The target was a bacteriophage protein from Achromobacter.

Target sequence: MEFAIKGVNYRSGRLSAMQQFHVARRVAPALTGLVAALGGNAPSKDDFAQALAPLADAVARMPDADAEYVMGACLGVVSRQTDATTWAPVWRSGQIAFDDIDVGAMMQIAAKVIQDNLGNIFGALPASVPAK

Starting nanobody, numbered sequentially along the chain: QWQLVESGGGLVQAGGSLRLSCTASGFTVSKALLGWYRQTAGNEREWVAAINLGGDTSYADSVKGRFTISRDNAKNTVYLQMNSLKPEDTAVYYCAAVVPSRSGKSLLEEYWGQGTPVTVSS

Backbone model:
Amino acid sequence: MEFAIKGVNYRSGRLSAMQQFHVARRVAPALTGLVAALGGNAPSKDDFAQALAPLADAVARMPDADAEYVMGACLGVVSRQTDATTWAPVWRSGQIAFDDIDVGAMMQIAAKVIQDNLGNIFGALPASVPAK
Amino acid sequence: QWQLVESGGGLVQAGGSLRLSCTASGFTVSKALLGWYRQTAGNEREWVAAINLGGDTSYADSVKGRFTISRDNAKNTVYLQMNSLKPEDTAVYYCAAVVPSRSGKSLLEEYWGQGTPVTVSS
């Protein structure tokens, strides 16, 4: 899946079945907050910016080891376009590979990976939360 | 009410085979992320195999080529076929699932079975 952040093109790959299991169980509380933040609507493929605040909040509340796992797994399947035909991994040896990718961008990238790889398990959820 | 029940463990000689079964109640295995874990005495629980909703599988390096995870949606059961067993495979094996929740606390919940012991004699 290709997407853009601040005019830079990224490409997300697939999480393994094991990575999907472990990422899902660690971020599930944040996904409840995402549904509430979207007024009960499930996020679209292109609504990764709307996942940023709930995901950032969930990562801030995690133990450091869990946050490292989630970010490493998600960023580890992402490439960035560096010229017209060249793509380079954004994650190498446990670290972000490009100095201009800040924490906000890292969270947006992770949210997109989660949406693309885990959206099918969340597709059974209600399309909206009833107003009360 | 929602639960996972493992079976099929036991004593087997090195080189032998066992098939572990894990039957789900209250949710459908085709709608879950599923995995097998194992725990040896004095160690933390380690993952062994996983299967996602699309049927993609992954395995720990120590079991690749010997173990196969699968599911039977008609029986609502997930399996771990264990071949070429080694004494190092001796452990309590646990089935686990991450499923959509209808609770207001989270969109997903995780469930674990009680475990089934496997002993591989040399």

Every structure and outcome described here was computed rather than measured.

## Design 1: S58G, V98I, S106T, E110F

Modeling suggested that, with S58G, V98I, S106T and E110F, the binder lost affinity. In the starting design, S58 hydrogen-bonded to the backbone of target M18, V98 lay against target F21, S106 grazed the surface, and E110 formed a salt bridge with target R25. The variant could not be placed reliably. Removing polar partners may have hurt, but no single mutation could be blamed. The starting design remained the parent sequence.

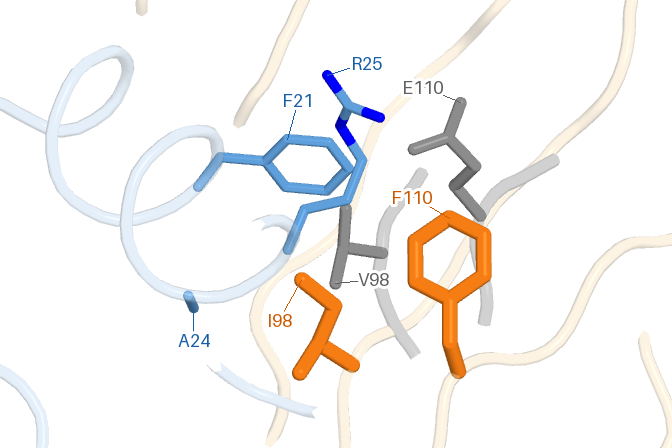
V98I and E110F near target F21, A24 and R25, with old side chains gray, new ones orange and target residues blue. These views use one predicted model apiece and draw its polar contacts as dashes; a bond that most other predictions lack is treated as absent in the text.

## Design 2: G35L

G35L was evaluated for its effect on binding, and the prediction was strongly unfavorable. G35, in CDR1, made only glancing contact with target F21, and the leucine variant had no dependable binding mode. Glycine's lack of a side chain probably left room for the target's ring.

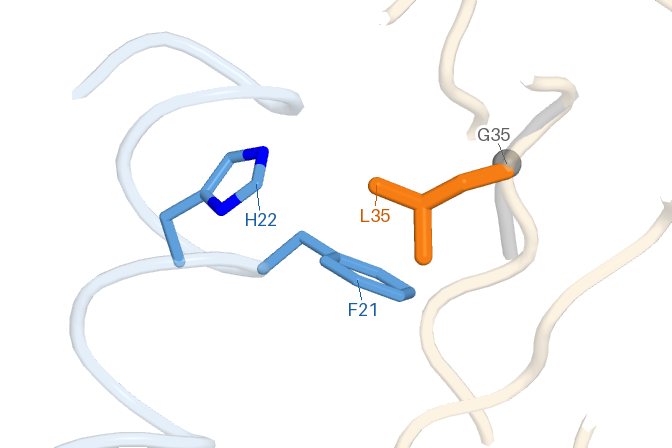
G35L laid onto the parent's pose, beside target F21 and H22.

## Design 3: L33W

The model suggested that L33W severely hindered recognition of the target. The CDR1 leucine had nestled against target Q20, F21 and I121, whereas tryptophan gave no credible complex. Although also hydrophobic, the rigid indole was probably too large for that space.

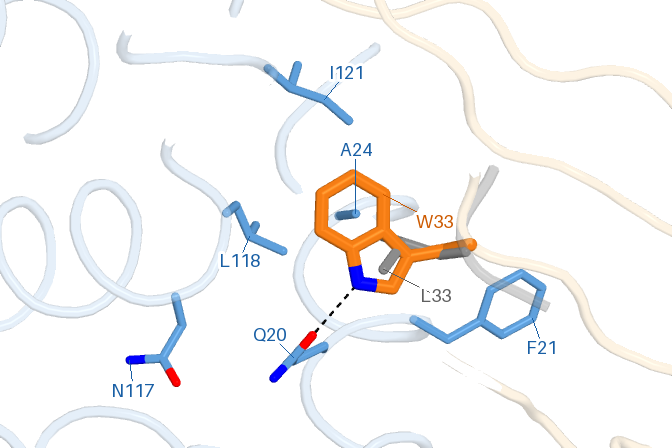
L33W among target residues including Q20, F21 and I121.

## Design 4: S106R

In a word, the predicted effect of S106R was neutral. In CDR3, serine had skimmed target A28, P29 and T32, while the longer arginine rested against T32. That contact came without a salt bridge and apparently added little, so the mutation was not kept.

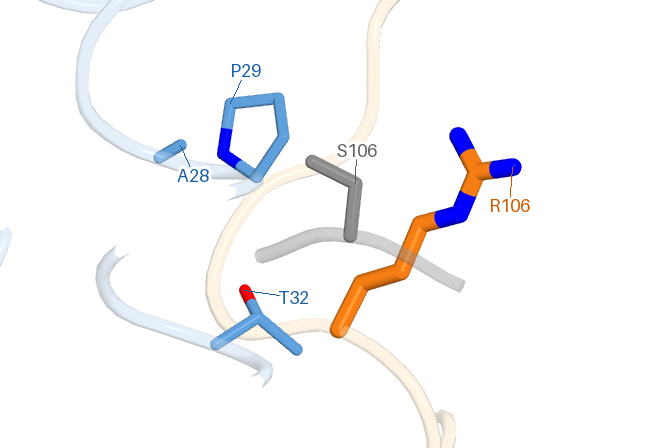
S106R beside target A28, P29 and T32.

## Design 5: L33I, I51L, S58G, P100Y

With L33I, I51L, S58G and P100Y, the binder was modeled as losing much of its affinity. Binder L33 and P100 had both pressed on target I121, I51 had brushed target A17, and S58 had bonded to the backbone of target M18. No reliable pose emerged. Altered shapes around target I121 or loss of the serine hydroxyl could have contributed, but the effects were inseparable.

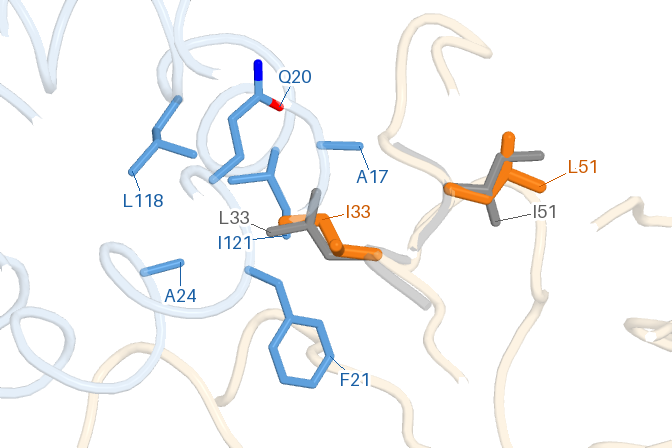
L33I and I51L laid onto the parent's pose, near target A17, Q20, F21 and I121.

## Design 6: L34I

When L34I was assessed for binding, the computed verdict was neutral. Both side chains at this CDR1 position scarcely reached target F21. Binder P100 gained a contact with target A124, without evident benefit, and the parent sequence stood.

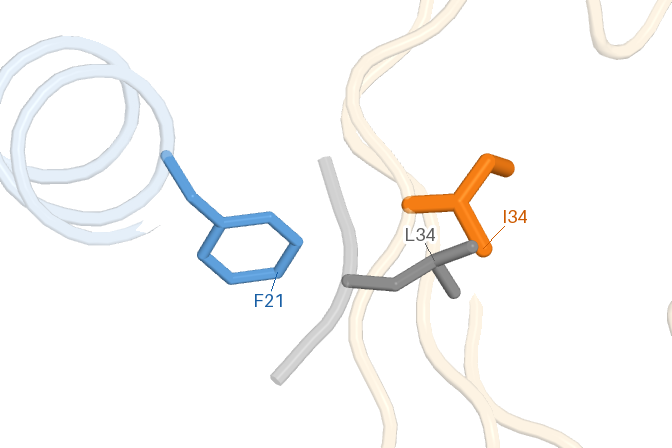
L34I near target F21.

## Design 7: D56Y

The prediction indicated that D56Y greatly impaired recognition. D56, in CDR2, had only grazed target A17, yet the variant could not be positioned with confidence. So slight a contact did not explain so large a loss.

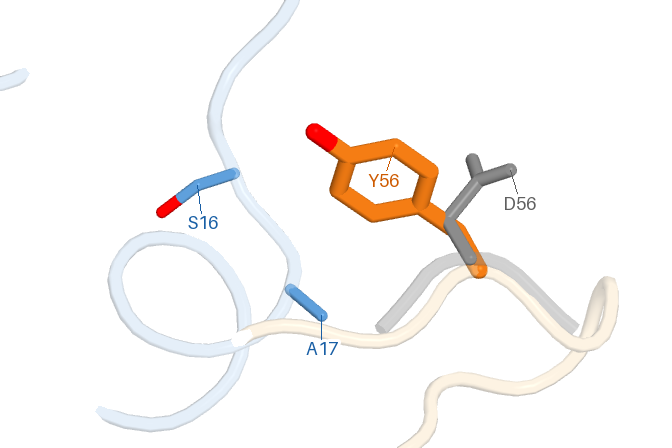
D56Y laid onto the parent's pose, near target S16 and A17.

## Design 8: L108F

The forecast for L108F came down to one word: neutral. The CDR3 leucine occupied a hydrophobic patch formed by target A24, A28, I121 and F122. Phenylalanine kept these contacts and also reached target L118. The patch seemed to accept either nonpolar shape without rewarding the larger, and leucine was retained.

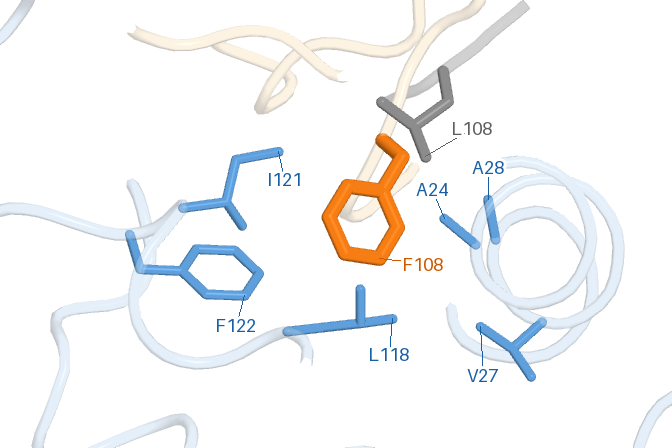
L108F among target A24, A28, L118, I121 and F122.

## Design 9: I51V

Modeling suggested that, upon I51V, the binder retained its affinity. Like isoleucine, valine at this CDR2 position made marginal contact with target A17, so the shortening presumably cost the interface little. The parent sequence was unchanged.

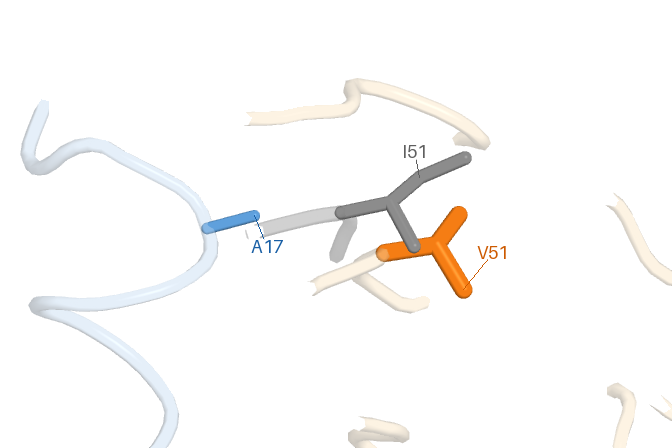
I51V near target A17.

## Design 10: L34N

L34N was evaluated, and the predicted effect on binding was neutral. Asparagine skimmed target F21 just as leucine had. Tolerance of both isoleucine and a polar amide suggested that this side chain mattered little to recognition. The mutation was not carried forward.

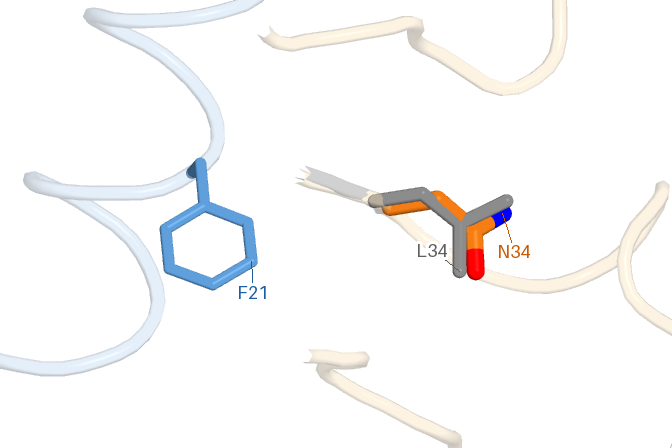
L34N near target F21.

## Design 11: V98F

According to the model, V98F sharply hindered recognition. The compact CDR3 valine had sat against target F21, and its replacement left no trustworthy pose. Aromatic rings can stack favorably, but here there was probably too little room for another.

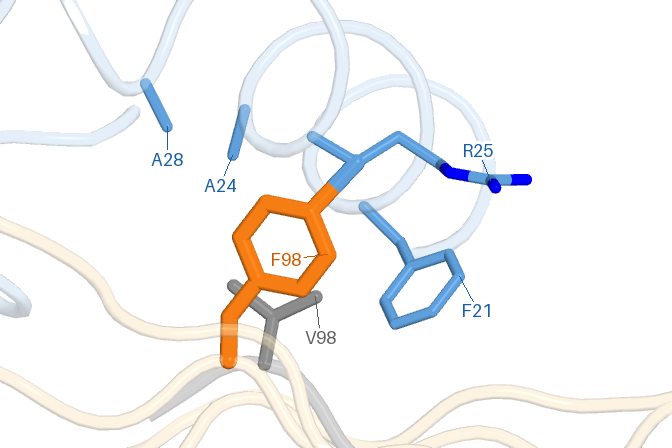
V98F beside target F21, A24, R25 and A28.

## Design 12: G35F, N52F, P100V, L108I

Taken together, G35F, N52F, P100V and L108I were predicted to be far worse. Binder N52 had contacted target A17 and hydrogen-bonded to target Q20, while P100 and L108 both met target I121. The variant's placement was uncertain. N52F removed a hydrogen-bonding group, and G35F may have crowded target F21, as suspected for G35L, but neither was tested alone.

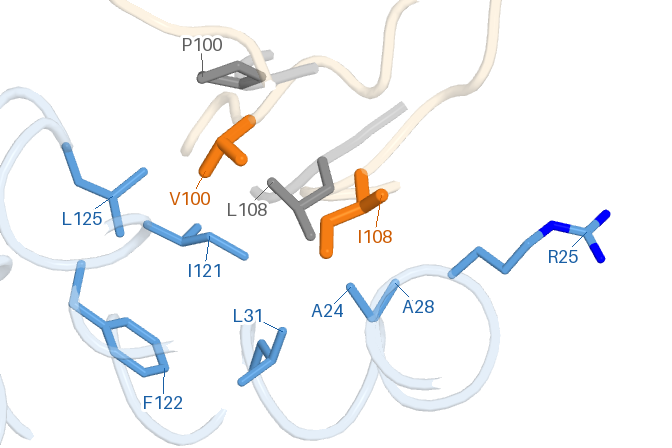
L108I and P100V near target A24, A28, I121 and F122.

## Design 13: V98I

Modeling suggested that, upon V98I alone, the binder gained affinity. Isoleucine preserved the contact with target F21 and extended to target R25. One extra carbon on a branched side chain apparently filled space that could not accommodate phenylalanine. The loss in design 1 therefore probably involved the accompanying mutations. This design became the parent sequence.

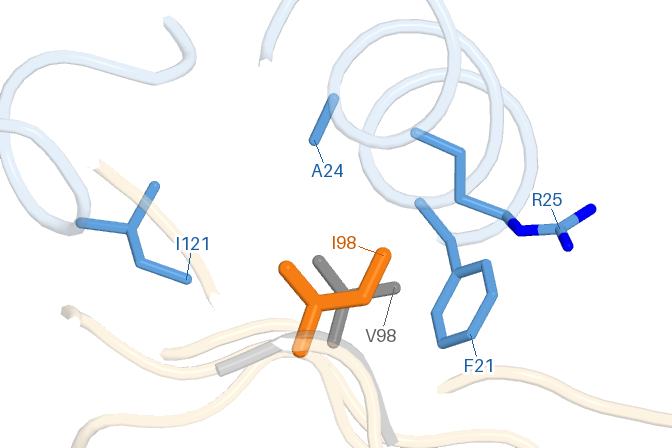
V98I beside target F21, A24, R25 and I121.

## Design 14: E110L

E110L was assessed on the new parent sequence, and the prediction was unfavorable. Leucine at this CDR3 position lay against target F21 and R25 but could not reproduce glutamate's salt bridge with R25. Binder L107 also lost its packing and backbone hydrogen bond with target T32. New contacts, including a salt bridge from binder D56 to target R14 and a hydrogen bond from binder S58 to the backbone of target A17, apparently failed to compensate. Glutamate was kept.

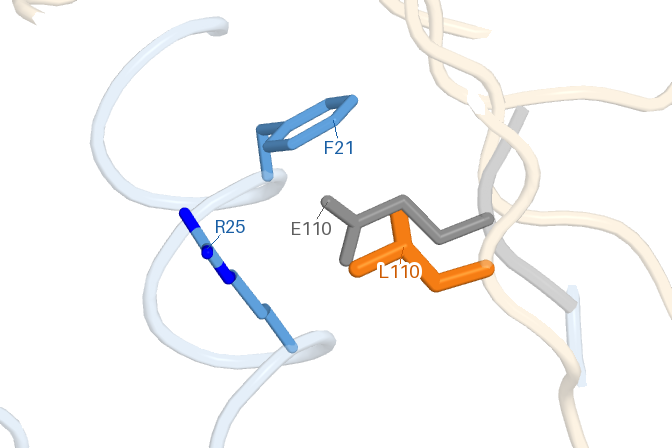
E110L beside target F21 and R25.

## Design 15: G54R, S58D, P100A, L107W

The model suggested that G54R, S58D, P100A and L107W together greatly enhanced recognition. In CDR3, L107 had contacted target T32, V35, F122 and L125. W107 instead hydrogen-bonded to the backbone of target L31 and L34 and packed against those residues and target V35, L38, P43, D47, F48, A51 and F122. This largely nonpolar pocket plausibly suited a broad indole. Binder A100 met target F122 where proline had met I121, and binder S101 reached target P43.

In CDR2, D58 exchanged serine's bond to the backbone of target M18 for one to target S16, while resting against M18. R54 touched target R14 where glycine had made no steady contact, although this brought like charges together. W107 showed the most extensive change in contacts, but no mutation's contribution was isolated. All four were kept.

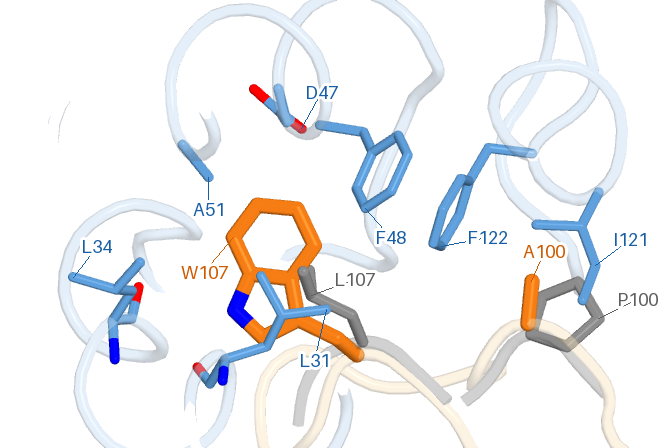
L107W and P100A, with the old binder laid onto the new pose, near target L31, L34, F48 and F122.

## What the target favored

Design 15 was the best overall, carrying G54R, S58D, V98I, P100A and L107W. It was predicted to bind far better than the starting design, with a confidently modeled interface.

Final sequence: QWQLVESGGGLVQAGGSLRLSCTASGFTVSKALLGWYRQTAGNEREWVAAINLRGDTDYADSVKGRFTISRDNAKNTVYLQMNSLKPEDTAVYYCAAIVASRSGKSWLEEYWGQGTPVTVSS

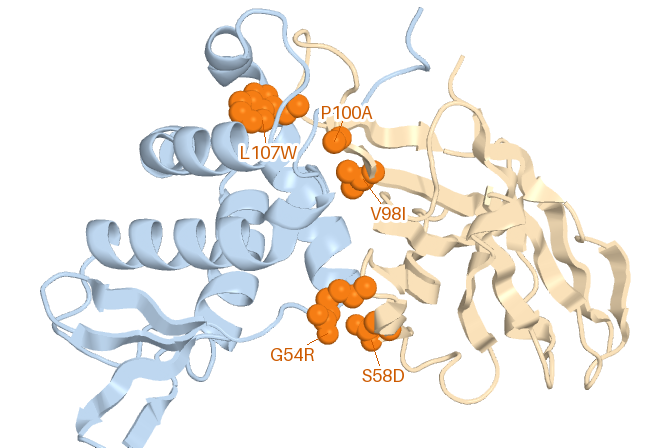
The final complex, with the target pale blue, the binder pale orange and side chains that differ from the start as orange spheres.

The predictions favored a close hydrophobic fit around target F21, supplied by binder L33, Y37, A96 and I98. Modest growth to isoleucine helped at 98, whereas bulk was the thing to avoid: L33W, G35L and V98F each caused a large predicted loss. Further along CDR3, the favored combination placed tryptophan at 107 in the pocket around target L31, L34 and F48, with a small alanine at 100. Binder position 108 accepted leucine or phenylalanine.

Around these nonpolar contacts, the predictions favored glutamate over leucine at binder position 110, opposite target R25. The best design also had hydrogen bonds from binder Y37, N52 and D58 to target H22, Q20 and S16, respectively. Tyrosine at binder position 56 was strongly disfavored for unclear reasons, while single mutations at the peripheral positions 34, 51 and 106 made little predicted difference.